Q: The target is ribosomal protein L13: MSADLDVRLGPIPQHPPKMSSFSSQPIVIDGKGHLLGRLASTIAKQALSGQKVSVVRCEEINVSGSFFRNKLKYHAYLNKRHIVNPKKSGPFHFRAPSRILFKAVRGMIPHKTARGAAAIRRISLYEGVPPAQDKVKKMVVPSALRVLRLKPGRKYATLKRVSHEVGWGYKDVVDRLEEKRKVKGQAYFERKEAARKLRAKAAANVPQNETLAKFGY

The starting design is a 71-residue minibinder: SLEEPIDVLLYIRARAEDGDPDVDFEAFARFLREHGLPPFEPEGLGARRRREEAMDTIDRAIRQLMAELDQ

This is the structural model for those sequences.
Amino acid sequence: MSADLDVRLGPIPQHPPKMSSFSSQPIVIDGKGHLLGRLASTIAKQALSGQKVSVVRCEEINVSGSFFRNKLKYHAYLNKRHIVNPKKSGPFHFRAPSRILFKAVRGMIPHKTARGAAAIRRISLYEGVPPAQDKVKKMVVPSALRVLRLKPGRKYATLKRVSHEVGWGYKDVVDRLEEKRKVKGQAYFERKEAARKLRAKAAANVPQNETLAKFGY
Amino acid sequence: SLEEPIDVLLYIRARAEDGDPDVDFEAFARFLREHGLPPFEPEGLGARRRREEAMDTIDRAIRQLMAELDQ
């Protein structure tokens, strides 16, 4: 089972033909521990500059302010949108953590222009870490990291918790998938480490001084 | 193996919920058929109804896959 994720979007990234030497490889950012607003501004700047950006683990993004204050903010927003269809709460499309981040980024991009629309298409945002992104080196944005930006004792909340409380139905699914990914990754690391130690043990057991000296090593 | 389709479904679900015009519903329907998941028929639906049907289908598909993971 390989990379079926590459076909799930169907639409080809919709950026203009390359006019410069910008990297064609996406930057993949681990969202964990980043402040929403600061991360969003960095993403917007990179996308407007032509860089493809992916963010994984959007559910682990932090927002400043207490959980209760953030819960009230998002519930108040949702209540003003209910008049369209009383049958369901589906119109609250900003419940998923990735879409909350998307709203923040979109607010920083002139999305009605062709340039802005192209920038938005360079952005891919995910809950958890999809398999296609799992093997890619993830970067952090130090200027957006909560531990570097908020003074000790300042309150914050995770998007995972806020999204869950406002009706996002997939917190438990994402938690389970992330747990499985972490277990698989730990098992792979342990196999790789055991193999390295075995090779080191085998190399130490070779009477290498005599053999290597013979060949000039 | 069952985690990969769930990640795809979560991604599509979030974008369909937003009404993202770049969601390829035909590719999504093909993905469902290829994985033996609940079928989705986008033909003849307006954009709003198509989005709503896709989200309902994704919710059922995720439930099916999560139940299979528990076996």

Where do they meet?

A: The binder's first helix lies across the target. Its Glu3 and Ile6 meet target Leu177, its Leu10 meets target Tyr170, and its Asp18 forms a salt bridge with target Arg99. From the binder's third helix, Ile62 and Met66 rest against target Val173. All structures and outcomes here are computed, and none has been confirmed by experiment.

Q: Take the best design so far as the parent sequence for each trial. What does the mutation L10Q do?

A: It is predicted to bind far more weakly. Binder Leu10 lies against the ring of target Tyr170, whereas the glutamine variant cannot be placed reliably on the target. A polar amide probably suits this hydrophobic spot poorly. Leucine stays.

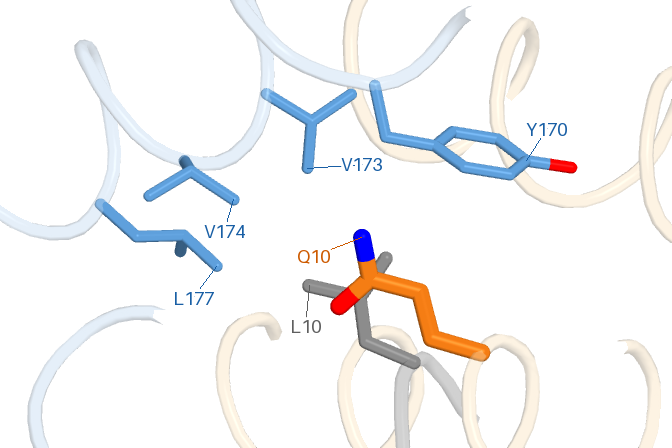
L10Q near target Tyr170, Val173 and Leu177, with the old side chain gray, the new one orange and target residues blue. Here and below, any dashes link polar atoms that lie close in one sampled model; the text counts only contacts that most of the models share.

Q: What about Y11L, next door?

A: Predicted binding is about the same. Binder Tyr11 touches target Tyr126, while leucine meets target Leu9 instead. The binder shifts: its Arg13 gains a hydrogen bond to target Tyr170, but its Glu4 leaves target Pro131. Such gains and losses may cancel, and the mutation is not kept.

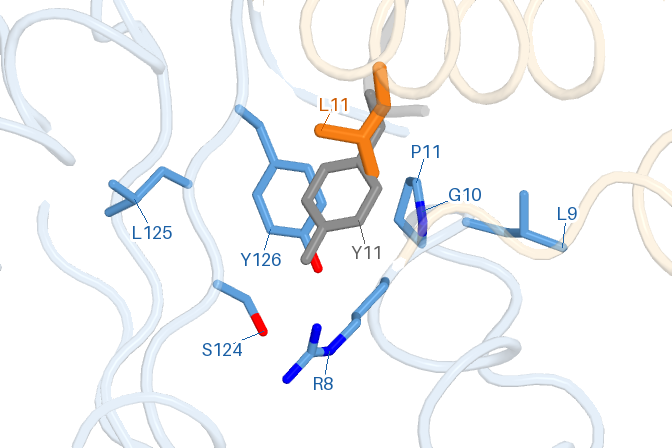
Y11L with target Leu9, Leu125 and Tyr126.

Q: And V8K, also in the first helix?

A: It too is predicted to bind about as well as the parent sequence. Binder Val8 has no lasting contact with the target. Lysine reaches target Leu5, and binder Glu3 gains a salt bridge to target Lys184, but these apparently add little. Valine stays.

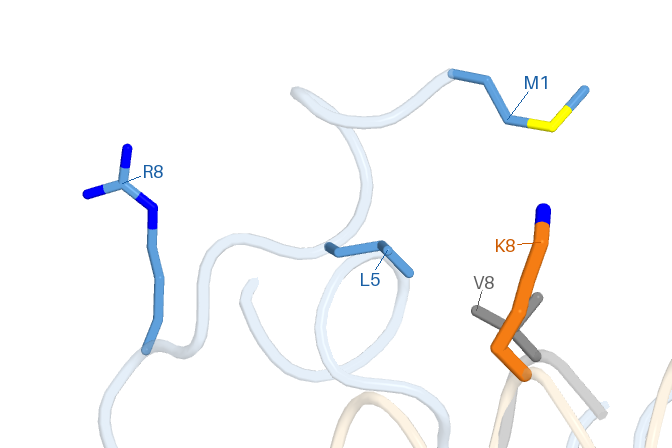
V8K with target Met1, Leu5 and Arg8.

Q: How does D7Y fare?

A: It is predicted to bind far more tightly. Binder Asp7 touches only target Pro130. Tyrosine spreads along the target from Gly128 to Pro131, reaches its Leu5 and Leu177, and hydrogen-bonds to its Val129 backbone. Binder Arg13 also engages target Tyr170. The ring probably covers this largely nonpolar surface as a short, charged side chain cannot. D7Y enters the parent sequence.

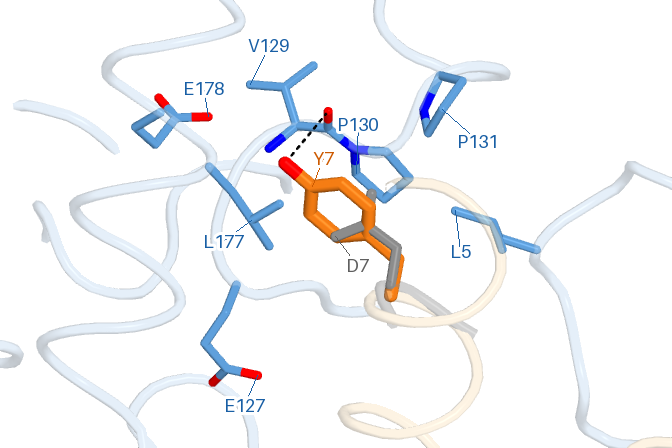
D7Y with target Val129, Pro130, Pro131 and Leu177.

Q: What does the same exchange do at the end of that helix, as D18Y?

A: That variant is predicted to bind worse. Binder Asp18 touches target Phe94 and pairs with target Arg99. Tyrosine instead lies along the target loop from Phe92 to Arg95, hydrogen-bonding to its backbone, and the binder moves. The new contacts seem not to repay that movement and the loss of target Arg99, so the mutation is dropped.

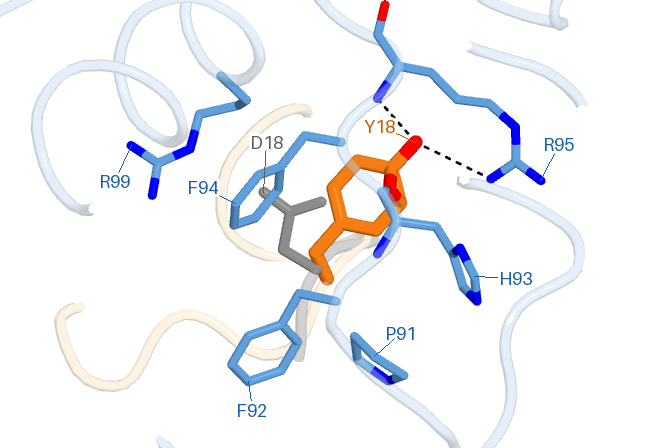
D18Y with target Phe92, His93, Phe94, Arg95 and Arg99.

Q: What happens with Y11R and R13H together?

A: The pair is predicted to bind better and is carried forward. Binder position 11 still touches target Tyr126, and His13 stays against target Tyr170, though without the hydrogen bond that arginine makes. The binder settles differently, bringing its Glu17 to target Arg95 and its Asp20 into a salt bridge with target Arg99. The benefit may come from this repositioning, and neither mutation can be credited alone.

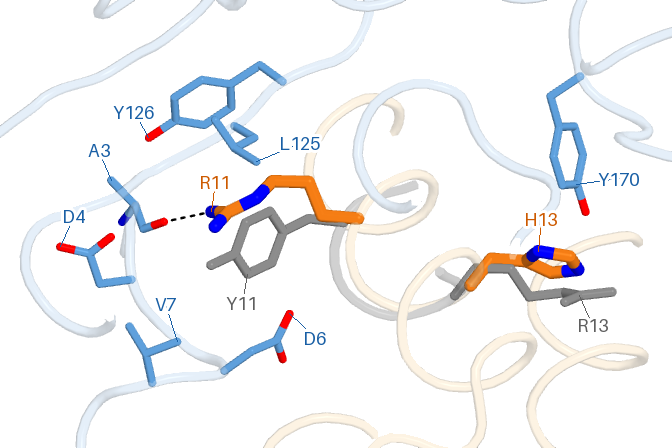
Y11R and R13H with target Tyr126 and Tyr170.

Q: What is the effect of R15A?

A: Predicted binding hardly changes. Binder Arg15 lies against target Arg99, placing like charges close together, while alanine only grazes it. Any relief from repulsion may be offset by the lost contact. Arginine stays.

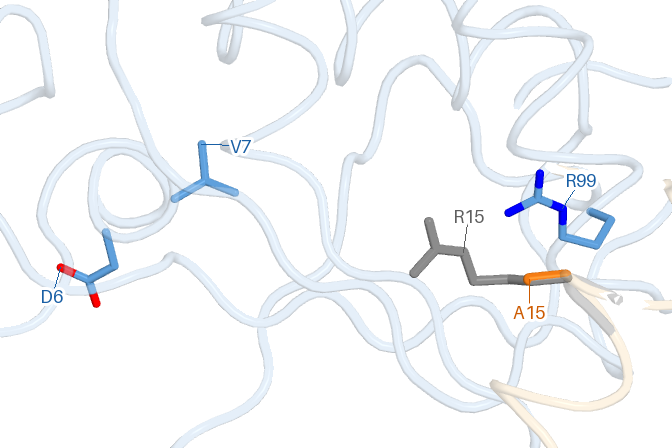
R15A with target Asp6, Val7 and Arg99.

Q: And E17P?

A: It is predicted to bind more weakly. Binder Glu17 touches target Arg95, but proline holds no consistent contact. The binder shifts, with its Asp18 now meeting target His93 and its Met66 meeting target Leu177. Proline removes a negative charge near an arginine and lacks a backbone NH, so it may both weaken attraction and distort the helix end. It is not kept.

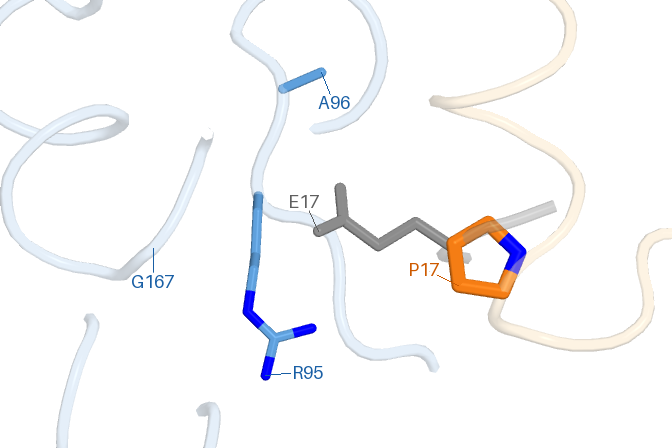
E17P with target Arg95, Ala96 and Gly167.

Q: How does D18S compare?

A: It is predicted to bind more tightly. Serine keeps aspartate's contacts with target Phe94 and Arg99, with a hydrogen bond replacing the salt bridge. The backbones of binder Ser18 and Glu17 now hydrogen-bond to the backbone of target His93, and binder Arg48 reaches target Ser89. A small polar side chain probably lets the helix end approach the loop while still holding target Arg99, which bulky tyrosine gives up. D18S joins the parent sequence.

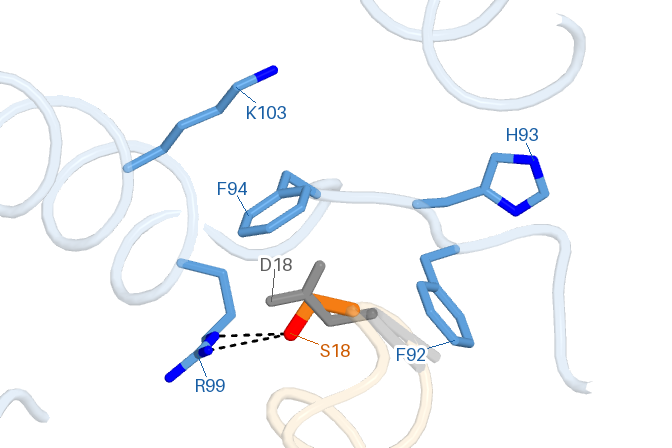
D18S with target His93, Phe94 and Arg99.

Q: What does R63G do in the third helix?

A: It leaves predicted binding about level. Binder Arg63 forms a salt bridge with target Asp172 and a hydrogen bond to the backbone of target Gly169, and glycine loses both. The contacts do not explain why this costs so little. The parent sequence is unchanged.

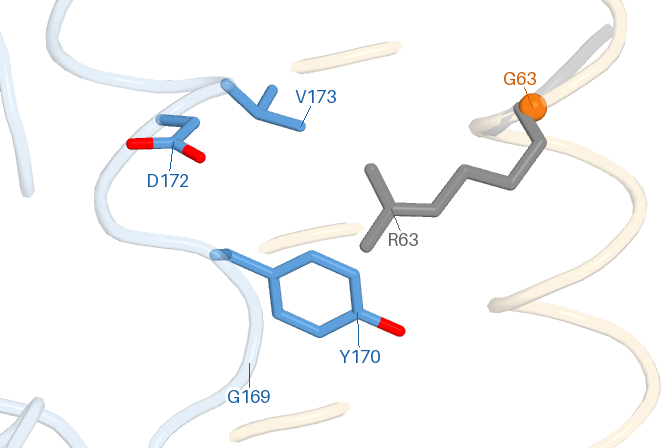
R63G with target Gly169 and Asp172.

Q: What about the trial combining E17W and R63M?

A: The combination is predicted to bind worse and is set aside. Tryptophan touches target Arg95, Gly167 and Trp168, but loses glutamate's salt bridge to target Arg95 and backbone bond to target His93. Binder Ser18 loses its own backbone bond there too. Methionine gives up arginine's polar contacts and only brushes target Val173. Since position 63 tolerates glycine, tryptophan is the likelier cause, though this trial does not isolate it.

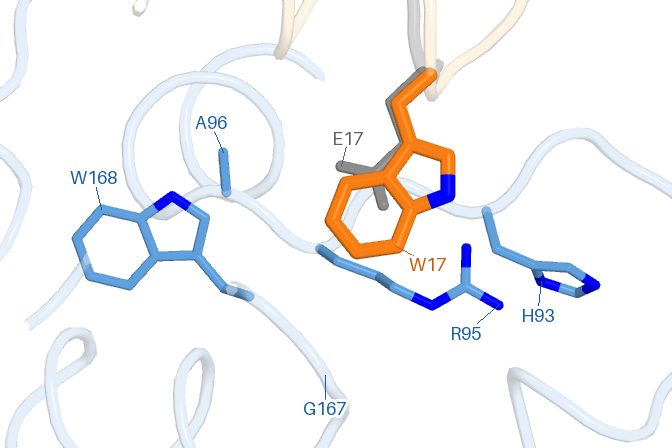
E17W with target His93, Arg95, Gly167 and Trp168.

Q: And S18D with R51L?

A: This variant is predicted to bind more weakly. Aspartate regains the salt bridge to target Arg99 but loses the backbone bond to target His93. In the binder's third helix, Leu51 still touches target Phe92 but cannot make arginine's hydrogen bonds to the backbone of target Ser89 and Pro91. The earlier D18S result suggests that reversing it contributes, while the share of R51L is unknown. Neither is kept.

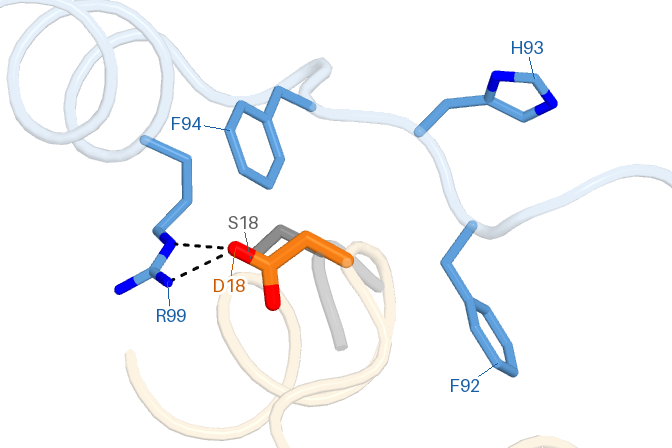
S18D with target His93, Phe94 and Arg99.

Q: What comes of R48Y, in the third helix?

A: The prediction is essentially unchanged. Tyrosine rests against target Ser89 and Gly90 just as arginine does, and binder Arg15 gains contact with target Arg99. This stretch of target loop appears to accept either side chain. Arginine remains.

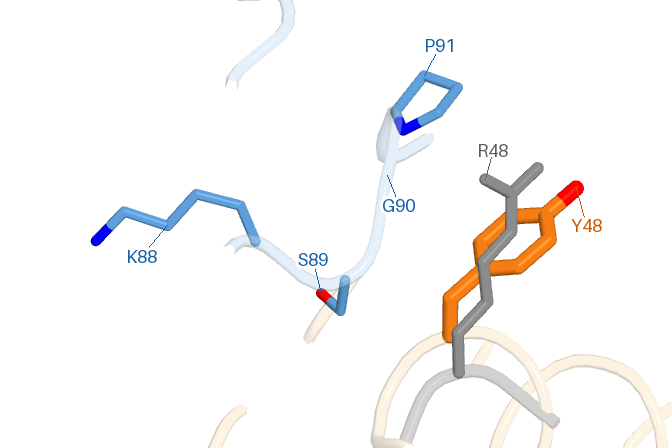
R48Y with target Lys88, Ser89, Gly90 and Pro91.

Q: How about F25Y and E26D, in the second helix?

A: Together they are predicted to bind much like the parent sequence. Neither position has a persistent target contact before or after, which probably explains why these conservative changes matter little. They are not carried forward.

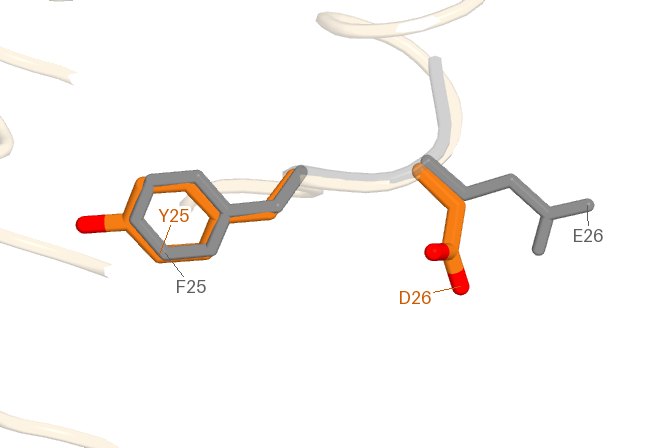
F25Y and E26D, with no target residue close enough to show.

Q: What does H13Y do?

A: Predicted binding is similar. Histidine and tyrosine both lie against target Tyr170, so one ring seems to serve as well as the other. Binder Arg15 again picks up target Arg99, without evident benefit. Histidine stays.

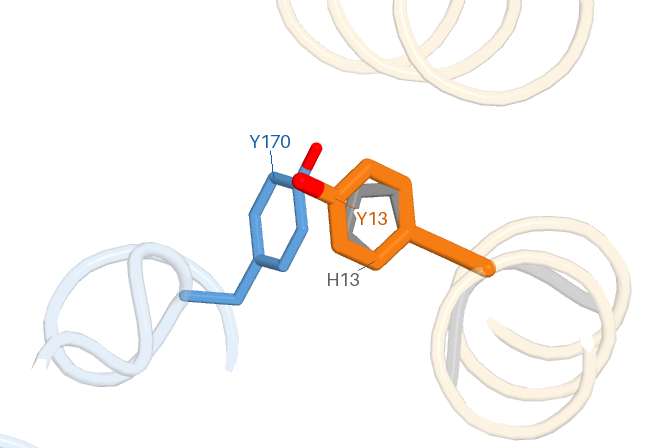
H13Y with target Tyr170.

Q: And E3D with E17D, at opposite ends of the first helix?

A: The pair is predicted to bind about equally well. Binder Asp3 keeps the contact with target Leu177 and adds a salt bridge to target Lys180. Binder Asp17 preserves the backbone bond to target His93 and the salt bridge to target Arg95. The shorter acids apparently do much the same job, and the parent sequence stands.

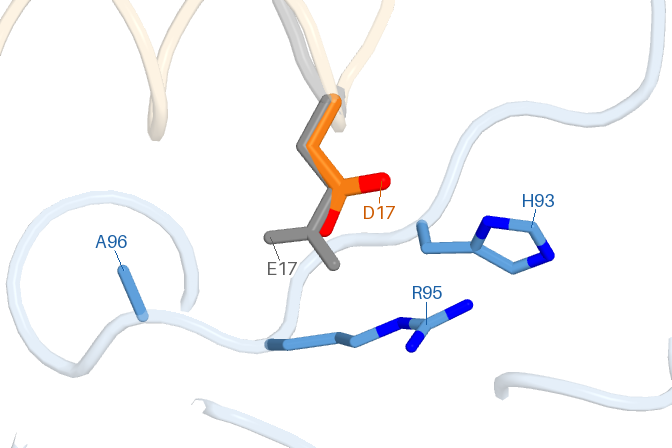
E17D with target His93, Arg95 and Ala96.

Q: Which design comes out best overall?

A: The one carrying D7Y, Y11R, R13H and D18S, which is predicted to bind far more tightly than the start, with a confidently modelled interface. Its sequence is: SLEEPIYVLLRIHARAESGDPDVDFEAFARFLREHGLPPFEPEGLGARRRREEAMDTIDRAIRQLMAELDQ

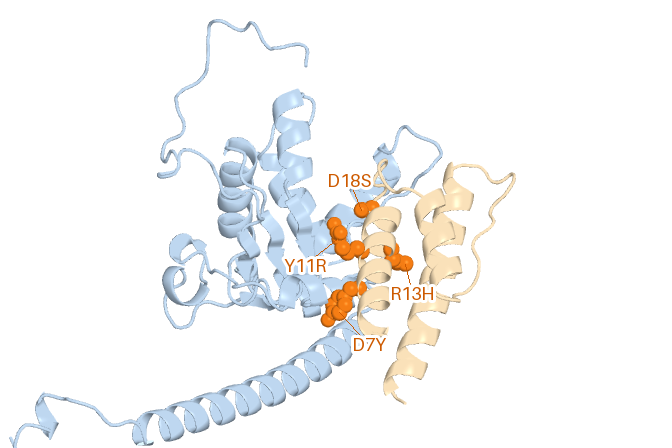
The whole final complex, with the target pale blue, the binder pale orange and side chains that differ from the start as orange spheres.

Q: What does this target want from a binder?

A: The predictions favor a hydrophobic center on the binder's first helix: tyrosine at position 7 over target Val129 to Pro131 and Leu177, and leucine at 10 against target Tyr170 and Val173. Binder Ile62 and Met66 adjoin this patch, though no trial varies them. Arginine at binder position 11 and histidine at 13 are favored as a pair, with tyrosine equally acceptable at 13.

At the end of that helix, the predictions favor an acid at 17 facing target Arg95 and a small polar serine at 18 facing target Arg99, with both backbones bonded to target His93. Binder Arg51 also holds that target loop, though its separate value is uncertain. Binder positions 8, 15, 48 and 63 tolerate the single mutations tried.

The predictions argue against polar glutamine at binder position 10, proline and probably tryptophan at 17, and bulky tyrosine at 18. An added ring seems to pay on the nonpolar surface around target Pro130, while the loop around target His93 appears to reward a close backbone fit with modest, polar side chains.